# Editing a nanobody against a DUF4031 protein

The target is a DUF4031 domain-containing protein from Micromonosporaceae, or possibly one domain of it: MSVYVDNARIPARVNRINGRWSHLTADTVEELNAFAARLGLRPEWFQTCKRKCHSTMPCVHWHYDVTDSKRTEAIAAGAQPIDLRTWAEITKARREAAARTTA

The starting binder is a nanobody, numbered sequentially along its chain: EVQLQASGGGFVQPGGSLRLSCAASGATSNVGYMGWFRQAPGKEREFVSAIRASGGPKHYYADSVKGRFTISRDNSKNTVYLQMNSLRAEDTATYYCAWTLLTSSGRFKAYWGQGTQVTVSS

Modelled complex:
Amino acid sequence: MSVYVDNARIPARVNRINGRWSHLTADTVEELNAFAARLGLRPEWFQTCKRKCHSTMPCVHWHYDVTDSKRTEAIAAGAQPIDLRTWAEITKARREAAARTTA
Amino acid sequence: EVQLQASGGGFVQPGGSLRLSCAASGATSNVGYMGWFRQAPGKEREFVSAIRASGGPKHYYADSVKGRFTISRDNSKNTVYLQMNSLRAEDTATYYCAWTLLTSSGRFKAYWGQGTQVTVSS
Repeated sequence: MSVYVDNARIPARVNRINGRWSHLTADTVEELNAFAARLGLRPEWFQTCKRKCHSTMPCVHWHYDVTDSKRTEAIAAGAQPIDLRTWAEITKARREAAARTTA
Repeated sequence: EVQLQASGGGFVQPGGSLRLSCAASGATSNVGYMGWFRQAPGKEREFVSAIRASGGPKHYYADSVKGRFTISRDNSKNTVYLQMNSLRAEDTATYYCAWTLLTSSGRFKAYWGQGTQVTVSS
């Protein structure tokens, strides 16, 4: 399976909605966007991290923010639930892979 | 190279129980998940349950099976089990064991066992 959703449930206001938000990501941006469209997520809700990524490399933290109800829908549609540790391991591996291609 | 062998499916009445098992060989990664997906005819494959490959207390369940299914692992045997209680007709599906491993490319590679049929009918 190529799509993953964590259980961060971070309290935040996202797109003017107060909630507890988790990260939806995938093996590729293309797979993520296709899956998000099937869930009814809008393309403009695609997120990158501006503070954790350096200006000389593409962001590796690309994801959609999802509420608990959308997380349940994602899992029913085939996403594998993961945790925050795995989310961090994914972004670390992405960063390390990107570094290998510039060497 | 990972090989997975799933077993324990069968025919059972509603309210009954089955225990699936999945034995893995060849895998040594400690970043990833081992667990179960299912697919009914004409439907997409859906997540059922998983645990981290490295072990630990966290167990994951689809909402549709919480409280009825229990995943467990024998740490000495590279084997996971799915205890399925209070079975319902809608649990009828082919159940697939899966081992998903994070690769150095930042992508997961999934290994799938052969399916085992679970049929719940009166």

The site spans the target's helical residues Thr72 to Ala76 and Arg85 to Arg100, the loop between them, and nearby Tyr4 and Asp27. The nanobody meets it with all three CDR loops and part of its framework. All structures and binding outcomes here are computer predictions, not measurements.

Every edit is to the binder, and each design is compared with the working design, the best so far.

## Ser105Val + Arg107Asn + Phe108Leu

In CDR3, Ser105 grazes a target helix, Arg107 rests against target Asp27, and Phe108 against target Tyr4 and Ile90. Would these edits help or hurt the predicted interaction?

They hurt badly, and the model cannot place the binder reliably. Leucine may fill Phe108's hydrophobic seat poorly, while asparagine removes a positive charge beside an aspartate.

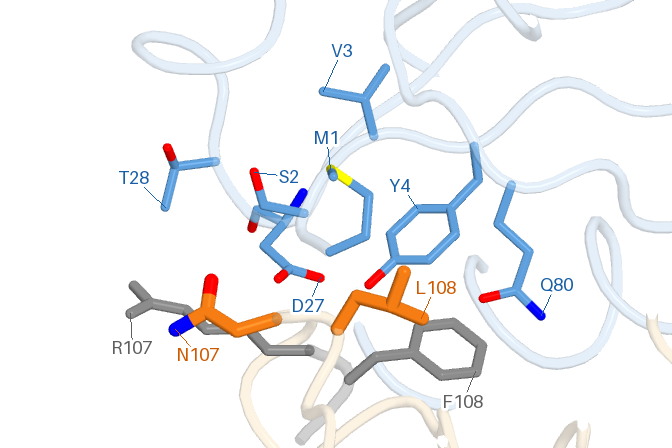
Phe108Leu and Arg107Asn overlaid near target Tyr4 and Asp27, with old side chains gray, new ones orange and target residues blue. Each close-up shows one of several predicted models, with close polar atoms joined by dashes; some don't hold up in repeat predictions, and the text doesn't count them.

## Thr100Asn + Leu102Tyr + Ser104Ile

In CDR3, Thr100 hydrogen-bonds to target Gln80, Leu102 lies against target Glu89 and Ile90, and Ser104's backbone bonds to target Arg100. Should I expect binding to stay intact or change?

Expect a large change for the worse. No dependable pose emerges, perhaps because three larger side chains crowd the loop.

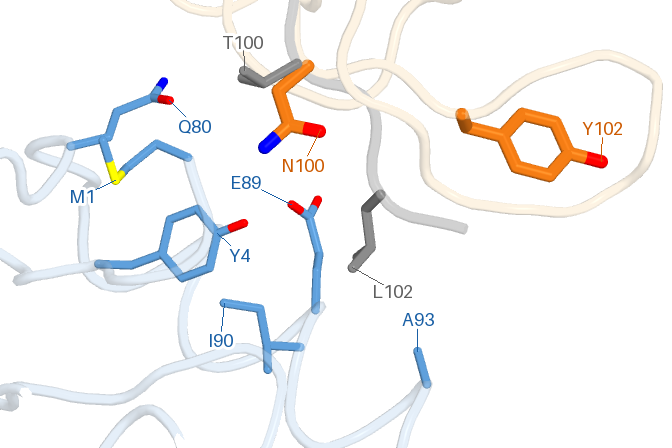
Leu102Tyr and Thr100Asn overlaid near target Gln80, Glu89 and Ile90.

## Ser54Asp + Ser105Asp + Ala110Thr

Ser54 in CDR2 has no lasting contact. Ser105 skims target Ala93, Ala97 and Arg100, and Ala110 skims target Met1. Do these edits make a better predicted binder?

Yes, and this becomes the working design. Asp54 forms a salt bridge with target Arg85. Asp105 and Thr110 touch only lightly, though Asp105 sits near target Arg94 and Arg100. Matching acids to these arginines probably explains the gain.

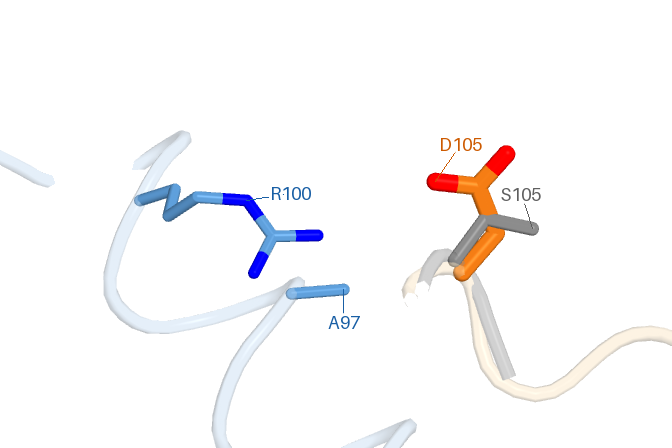
Ser105Asp beside target Ala97 and Arg100.

## Gly32Arg + Ala53Asp + Thr103Leu

Gly32 in CDR1 and Ala53 in CDR2 make no steady contact, while Thr103 in CDR3 brushes target Ala93. How do these edits alter predicted recognition?

It worsens. Arg32 gains a salt bridge to target Glu89 and framework Glu46 meets target Ala76, while Asp53 and Leu103 add nothing. However, binder Val31 loses target Glu89, Leu102 loses target Ile90, and Tyr33 loses a hydrogen bond to target Asp83. The new bridge seems not to repay that disturbance.

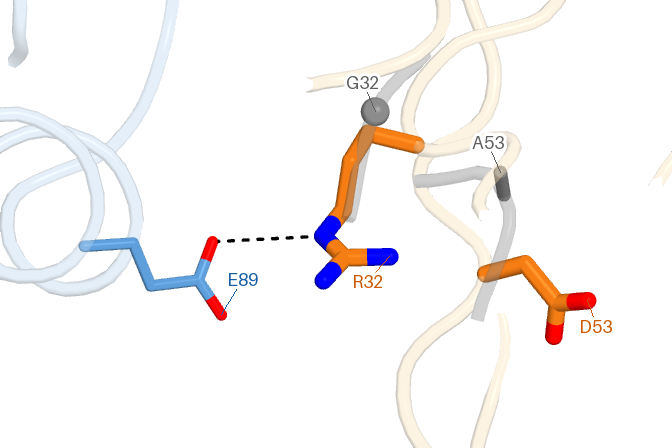
Gly32Arg and Ala53Asp near target Glu89.

## Ser29Phe + Gly56Glu + Thr100Ser

Ser29 in CDR1 and Gly56 in CDR2 have no regular partners, and Thr100 now only grazes target Tyr4 and Gln80. Would these edits help or hurt?

They hurt predicted binding greatly. None of the new residues holds a contact, and binder Tyr33 and Arg52 both lose hydrogen bonds to target Thr86. Replacing a flexible glycine or trimming Thr100 may unsettle the loops.

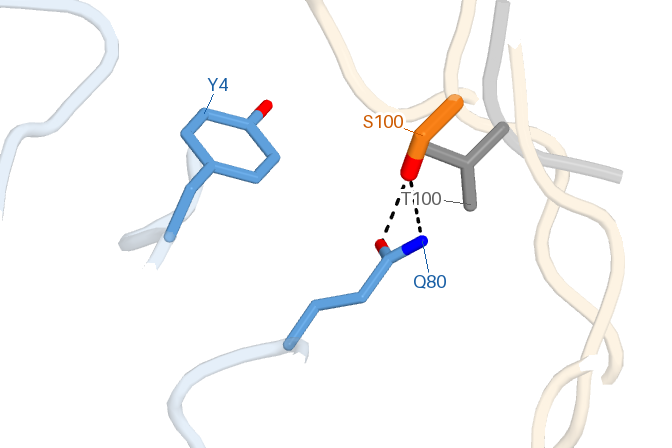
Thr100Ser near target Tyr4 and Gln80.

## Asp54Glu + Thr103Arg + Asp105Glu

Asp54 pairs with target Arg85, while Thr103 and Asp105 lightly touch the helix around target Ala93. Should I expect binding to hold or change?

Expect it to become much worse. Glu54 misses the salt bridge, Arg103 only skims target Ala93, and although Glu105 settles against target Ala97, binder Ser104 loses its bond to target Arg100. The acids keep their charge, so their length may matter, and Arg103 may be unwelcome near an arginine-rich helix.

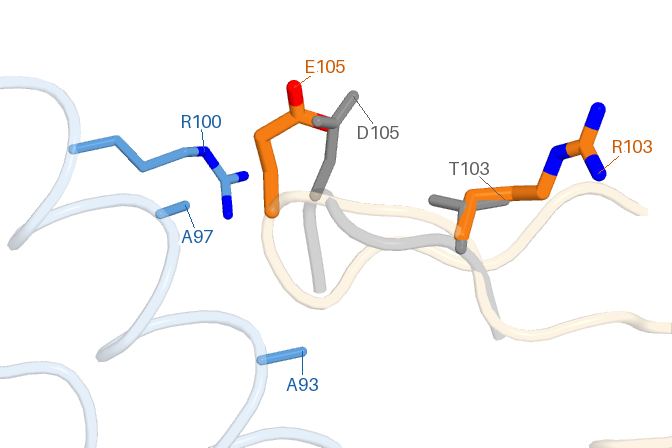
Asp105Glu and Thr103Arg near target Ala93, Ala97 and Arg100.

## Ser29Phe + Val31Thr + Thr103Leu

In CDR1, Ser29 has no partner and Val31 leans on target Glu89. Thr103 brushes target Ala93. Do these edits make a better binder?

Yes, by prediction, and all three join the working design. Phe29 and Thr31 make no steady contact, and Leu103 still only brushes Ala93. Elsewhere, binder Thr100 bonds to and presses against target Gln80, and Asp63 nestles against target Thr72. The benefit may be indirect, since the edited residues' own contacts do not explain it.

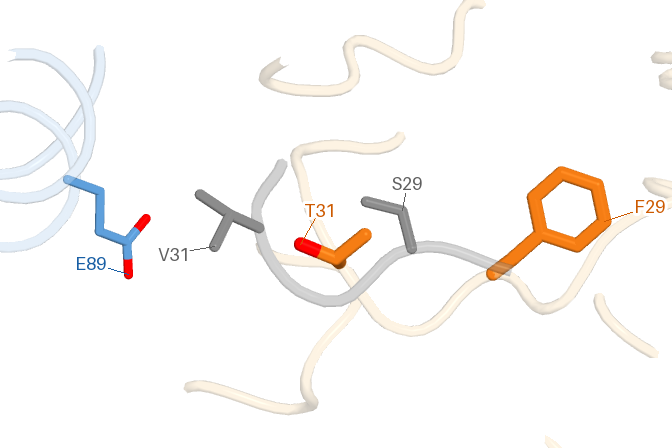
Val31Thr and Ser29Phe near target Glu89.

## Arg52Tyr + Leu103Tyr + Arg107Tyr

Arg52 in CDR2 forms salt bridges with target Asp83 and Glu89 and a hydrogen bond with target Thr86, despite lying against target Arg85. Leu103 skims target Ala93, and Arg107 meets target Asp27. How does predicted recognition change?

It worsens sharply, leaving the binder's position uncertain. Neutral tyrosine cannot replace Arg52's salt bridges, a likely cause.

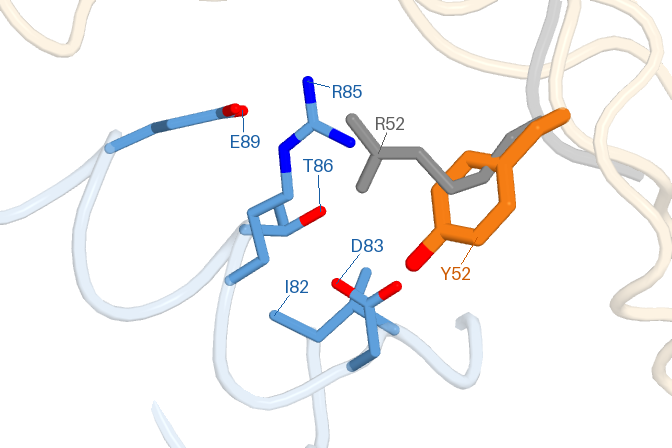
Arg52Tyr overlaid near target Asp83, Thr86 and Glu89.

## Ser104Trp + Phe108Ile + Thr110Ser

Ser104's backbone bonds to target Arg100, Phe108 sits against target Tyr4, Thr86 and Ile90, and Thr110 has no steady partner. Would these edits help or hurt?

They do severe harm to predicted binding, and no trustworthy complex results. Tryptophan may be too bulky beside the helix, and branched isoleucine cannot reproduce a flat ring.

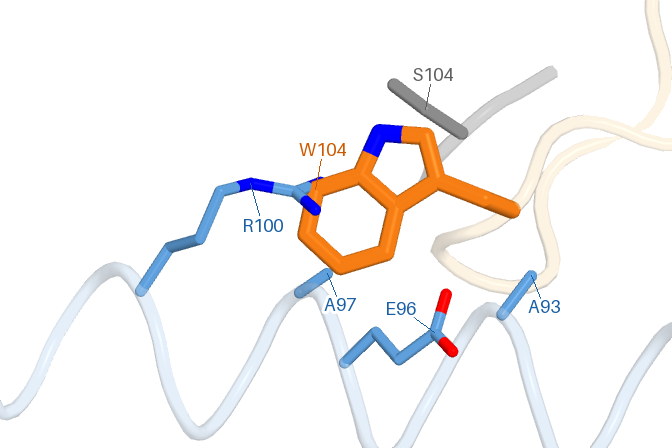
Ser104Trp overlaid near target Ala93, Ala97 and Arg100.

## Leu103Ile + Ser104Val + Thr110Ser

Leu103 grazes target Ala93, Ser104 bonds to target Arg100, and Thr110 is unengaged. Should I expect binding to stay intact or change?

Expect a steep decline. The pose shifts, all three new residues touch only faintly, and the Arg100 bond disappears. Binder Tyr33 and Phe47 also lose contacts. Although the Arg100 bond uses the backbone, adjacent β-branched side chains could reshape the loop enough to break it.

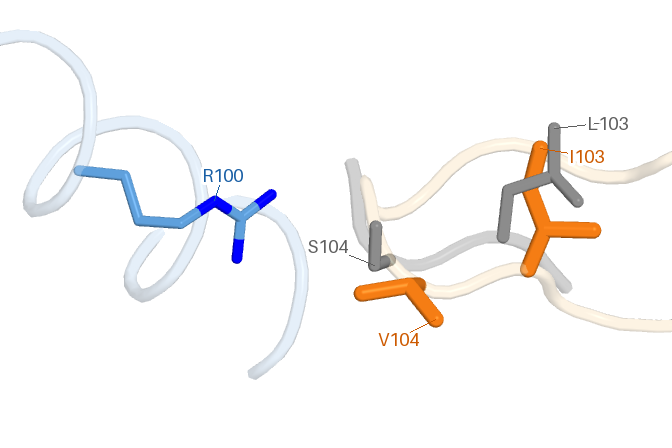
Ser104Val and Leu103Ile near target Arg100.

## Phe29Ser + Asp54Ser + Asp105Ser

Phe29 has no steady contact, Asp54 pairs with target Arg85, and Asp105 lies near target Arg94 and Arg100. Does restoring the original serines make a better binder?

No, the prediction is worse. Ser54 loses the salt bridge, Ser105 keeps the same light contacts, and Ser29 makes none. This supports a role for the acids without separating them from Phe29.

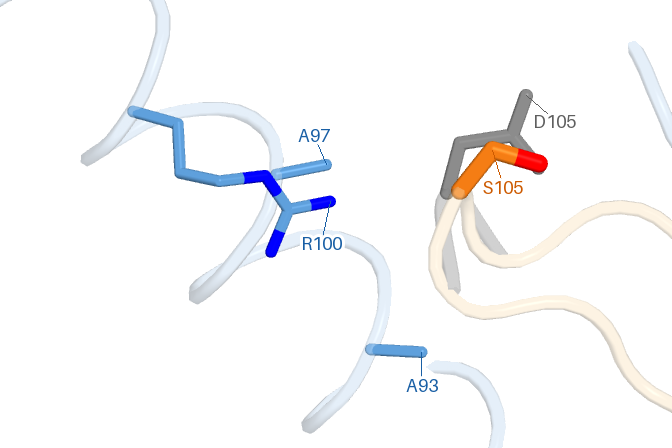
Asp105Ser beside target Ala93, Ala97 and Arg100.

## Ala53Trp + Asp54Gly + Asp105Ser

Ala53 has no partner, Asp54 bridges to target Arg85, and Asp105 skims the target helix. How do these edits alter modelled recognition?

It becomes far worse. The binder adopts a different pose, with none of the three positions engaged. Losing both acids while adding bulk beside binder Arg52 may be responsible.

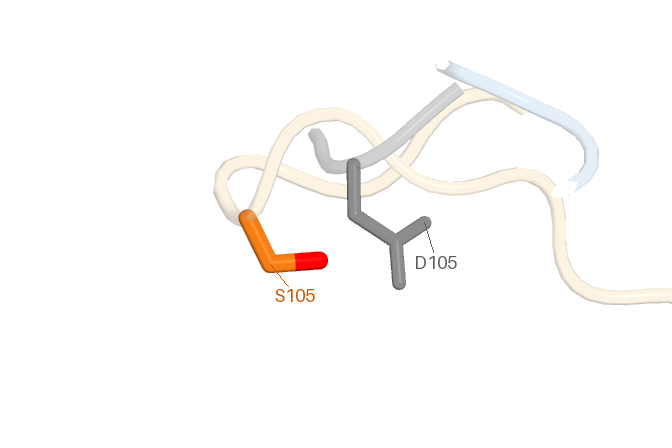
Asp105Ser with the earlier binder overlaid and no target residue near enough to draw.

## Thr28Ile + Tyr33Phe + Thr100Asp

In CDR1, Thr28 makes no contact, while Tyr33 lies against target Ile82 and hydrogen-bonds to target Asp83 and Thr86. Thr100 bonds to target Gln80. Would these edits help or hurt?

They hurt heavily in the model, which finds no convincing pose. Phenylalanine lacks tyrosine's hydrogen-bonding hydroxyl, and Asp100 may bury a charge without a partner.

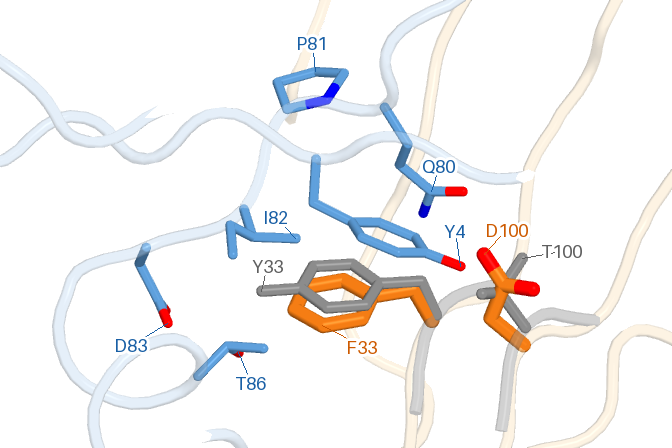
Tyr33Phe and Thr100Asp overlaid near target Gln80, Asp83 and Thr86.

## Arg52Leu + Ser104Lys + Gly106Arg

Arg52 bridges target Asp83 and Glu89, Ser104 bonds to target Arg100, and Gly106 in CDR3 grazes target Asp27, Ile90, Ala93 and Arg94. Should I expect binding to hold or change?

Expect it to deteriorate greatly, with no reliable placement. Leucine cannot form salt bridges, and the added positive charges may repel the target's arginines.

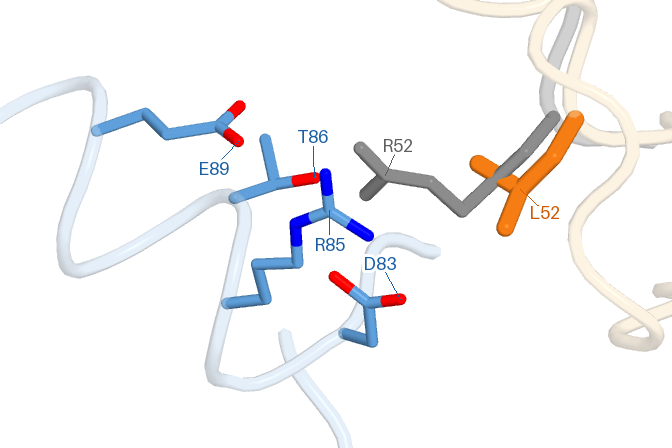
Arg52Leu overlaid near target Asp83, Thr86 and Glu89.

## Arg52Lys + Asp54Gly + Asp105Thr

Arg52 and Asp54 pair with target Asp83, Glu89 and Arg85, while Asp105 brushes the target helix. Do these edits make a better predicted binder?

No, a much worse one. The pose changes, and all three positions lose contact. Lysine keeps the charge but may not bridge several partners as arginine does, though losing both acids could be enough.

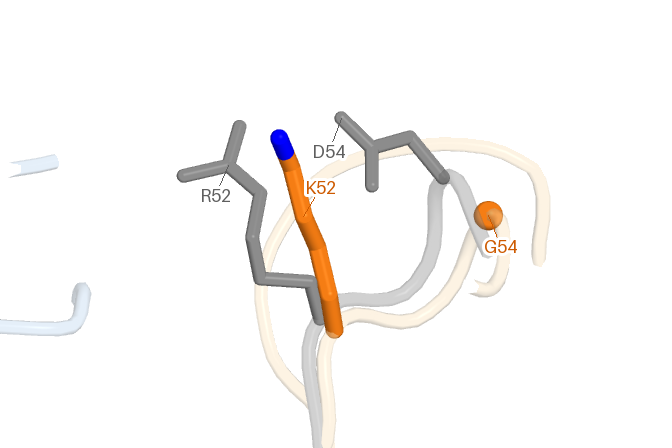
Arg52Lys and Asp54Gly with the earlier binder overlaid and no target residue within drawing range.

## Asp54Ser + Gly56Glu + Asp105Ser

Asp54 pairs with target Arg85, Gly56 has no partner, and Asp105 sits near target Arg100. How do these edits alter predicted recognition?

It worsens greatly, in a different pose where none of the three holds the target. The same two serines cost less alongside Phe29Ser, which suggests that Gly56Glu adds harm.

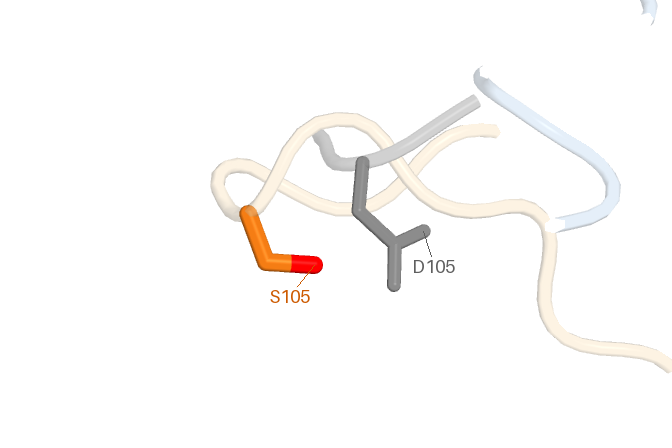
Asp105Ser with the earlier binder overlaid and no target residue close enough to show.

## Thr100Pro + Arg107Ala + Phe108Tyr

Thr100 bonds to target Gln80, Arg107 meets target Asp27, and Phe108 contacts target Tyr4, Thr86 and Ile90. Would these edits help or hurt?

They hurt predicted binding badly, and the pose is unresolved. Proline lacks threonine's hydroxyl and constrains the backbone, alanine gives up reach and charge, and tyrosine may not suit a hydrophobic seat.

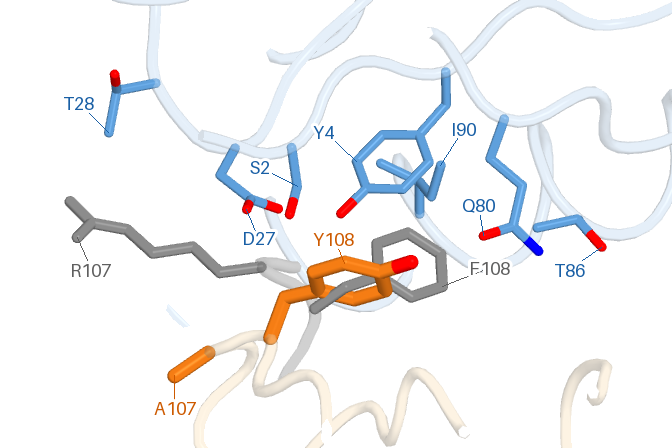
Phe108Tyr and Arg107Ala overlaid near target Tyr4, Asp27 and Ile90.

## Asp54Glu + Thr100Ser + Phe108Trp

Asp54 engages target Arg85, Thr100 holds target Gln80, and Phe108 rests against target Tyr4 and Ile90. Should I expect binding to stay intact or change?

Expect a large loss, with no credible pose. Each edit preserves chemical character but changes size, so exact fit probably matters at one or more of these positions.

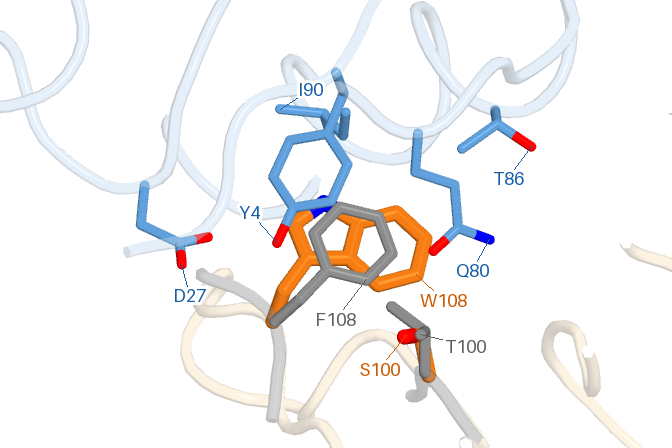
Phe108Trp and Thr100Ser overlaid near target Tyr4, Gln80 and Ile90.

## Leu102Ile + Ser104Leu + Asp105Asn

Leu102 lies against target Glu89 and Ile90, Ser104 bonds to target Arg100, and Asp105 skims the same helix. Do these edits make a better predicted binder?

No, a far worse one, which the model cannot position with confidence. Altered branching, extra bulk and a lost negative charge could each disturb this stretch of CDR3.

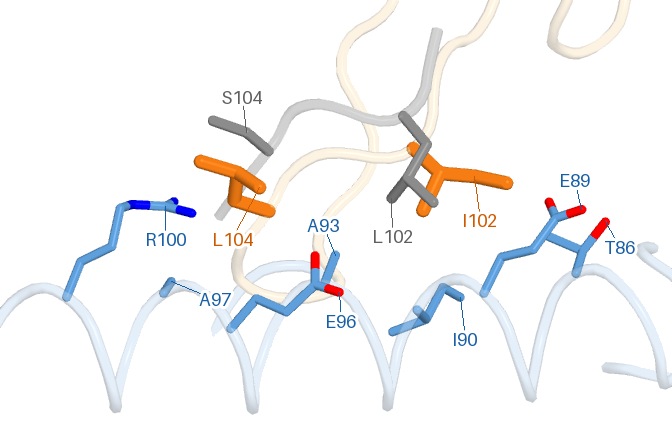
Ser104Leu and Leu102Ile overlaid near target Glu89, Ile90 and Arg100.

## The resulting design

The best design carries Ser29Phe + Val31Thr + Ser54Asp + Thr103Leu + Ser105Asp + Ala110Thr: EVQLQASGGGFVQPGGSLRLSCAASGATFNTGYMGWFRQAPGKEREFVSAIRADGGPKHYYADSVKGRFTISRDNSKNTVYLQMNSLRAEDTATYYCAWTLLLSDGRFKTYWGQGTQVTVSS

It is predicted to bind far better than the start, with moderate confidence in the interface.

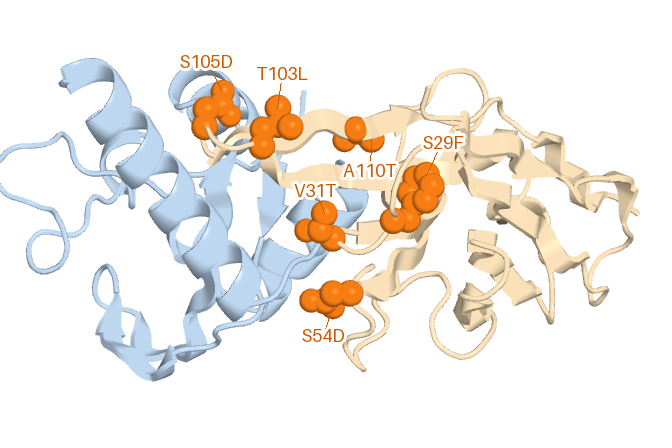
The final complex, with the target pale blue, the binder pale orange and changed side chains as orange spheres.

## What this target wants

Because edits came in threes, single-position preferences are inferences. The predictions favor a polar core: binder Arg52 spanning target Asp83 and Glu89, Tyr33 hydrogen-bonding to target Asp83 and Thr86, and a short acid, Asp54, facing target Arg85.

In CDR3, they favor Thr100 against target Gln80, Leu102 and Phe108 around target Ile90, Arg107 beside target Asp27, and small Ser104 and acidic Asp105 near target Arg100. Framework Phe37, Phe47, Tyr60 and Asp63, never edited, cover the target from Thr72 to Asp83.

The predictions argue against replacing Arg52, resizing Phe108, enlarging Ser104, removing or lengthening the two added aspartates, putting glutamate at 56, or adding positive charge to CDR3 near the target's arginines. They favor keeping the core intact and editing its edges.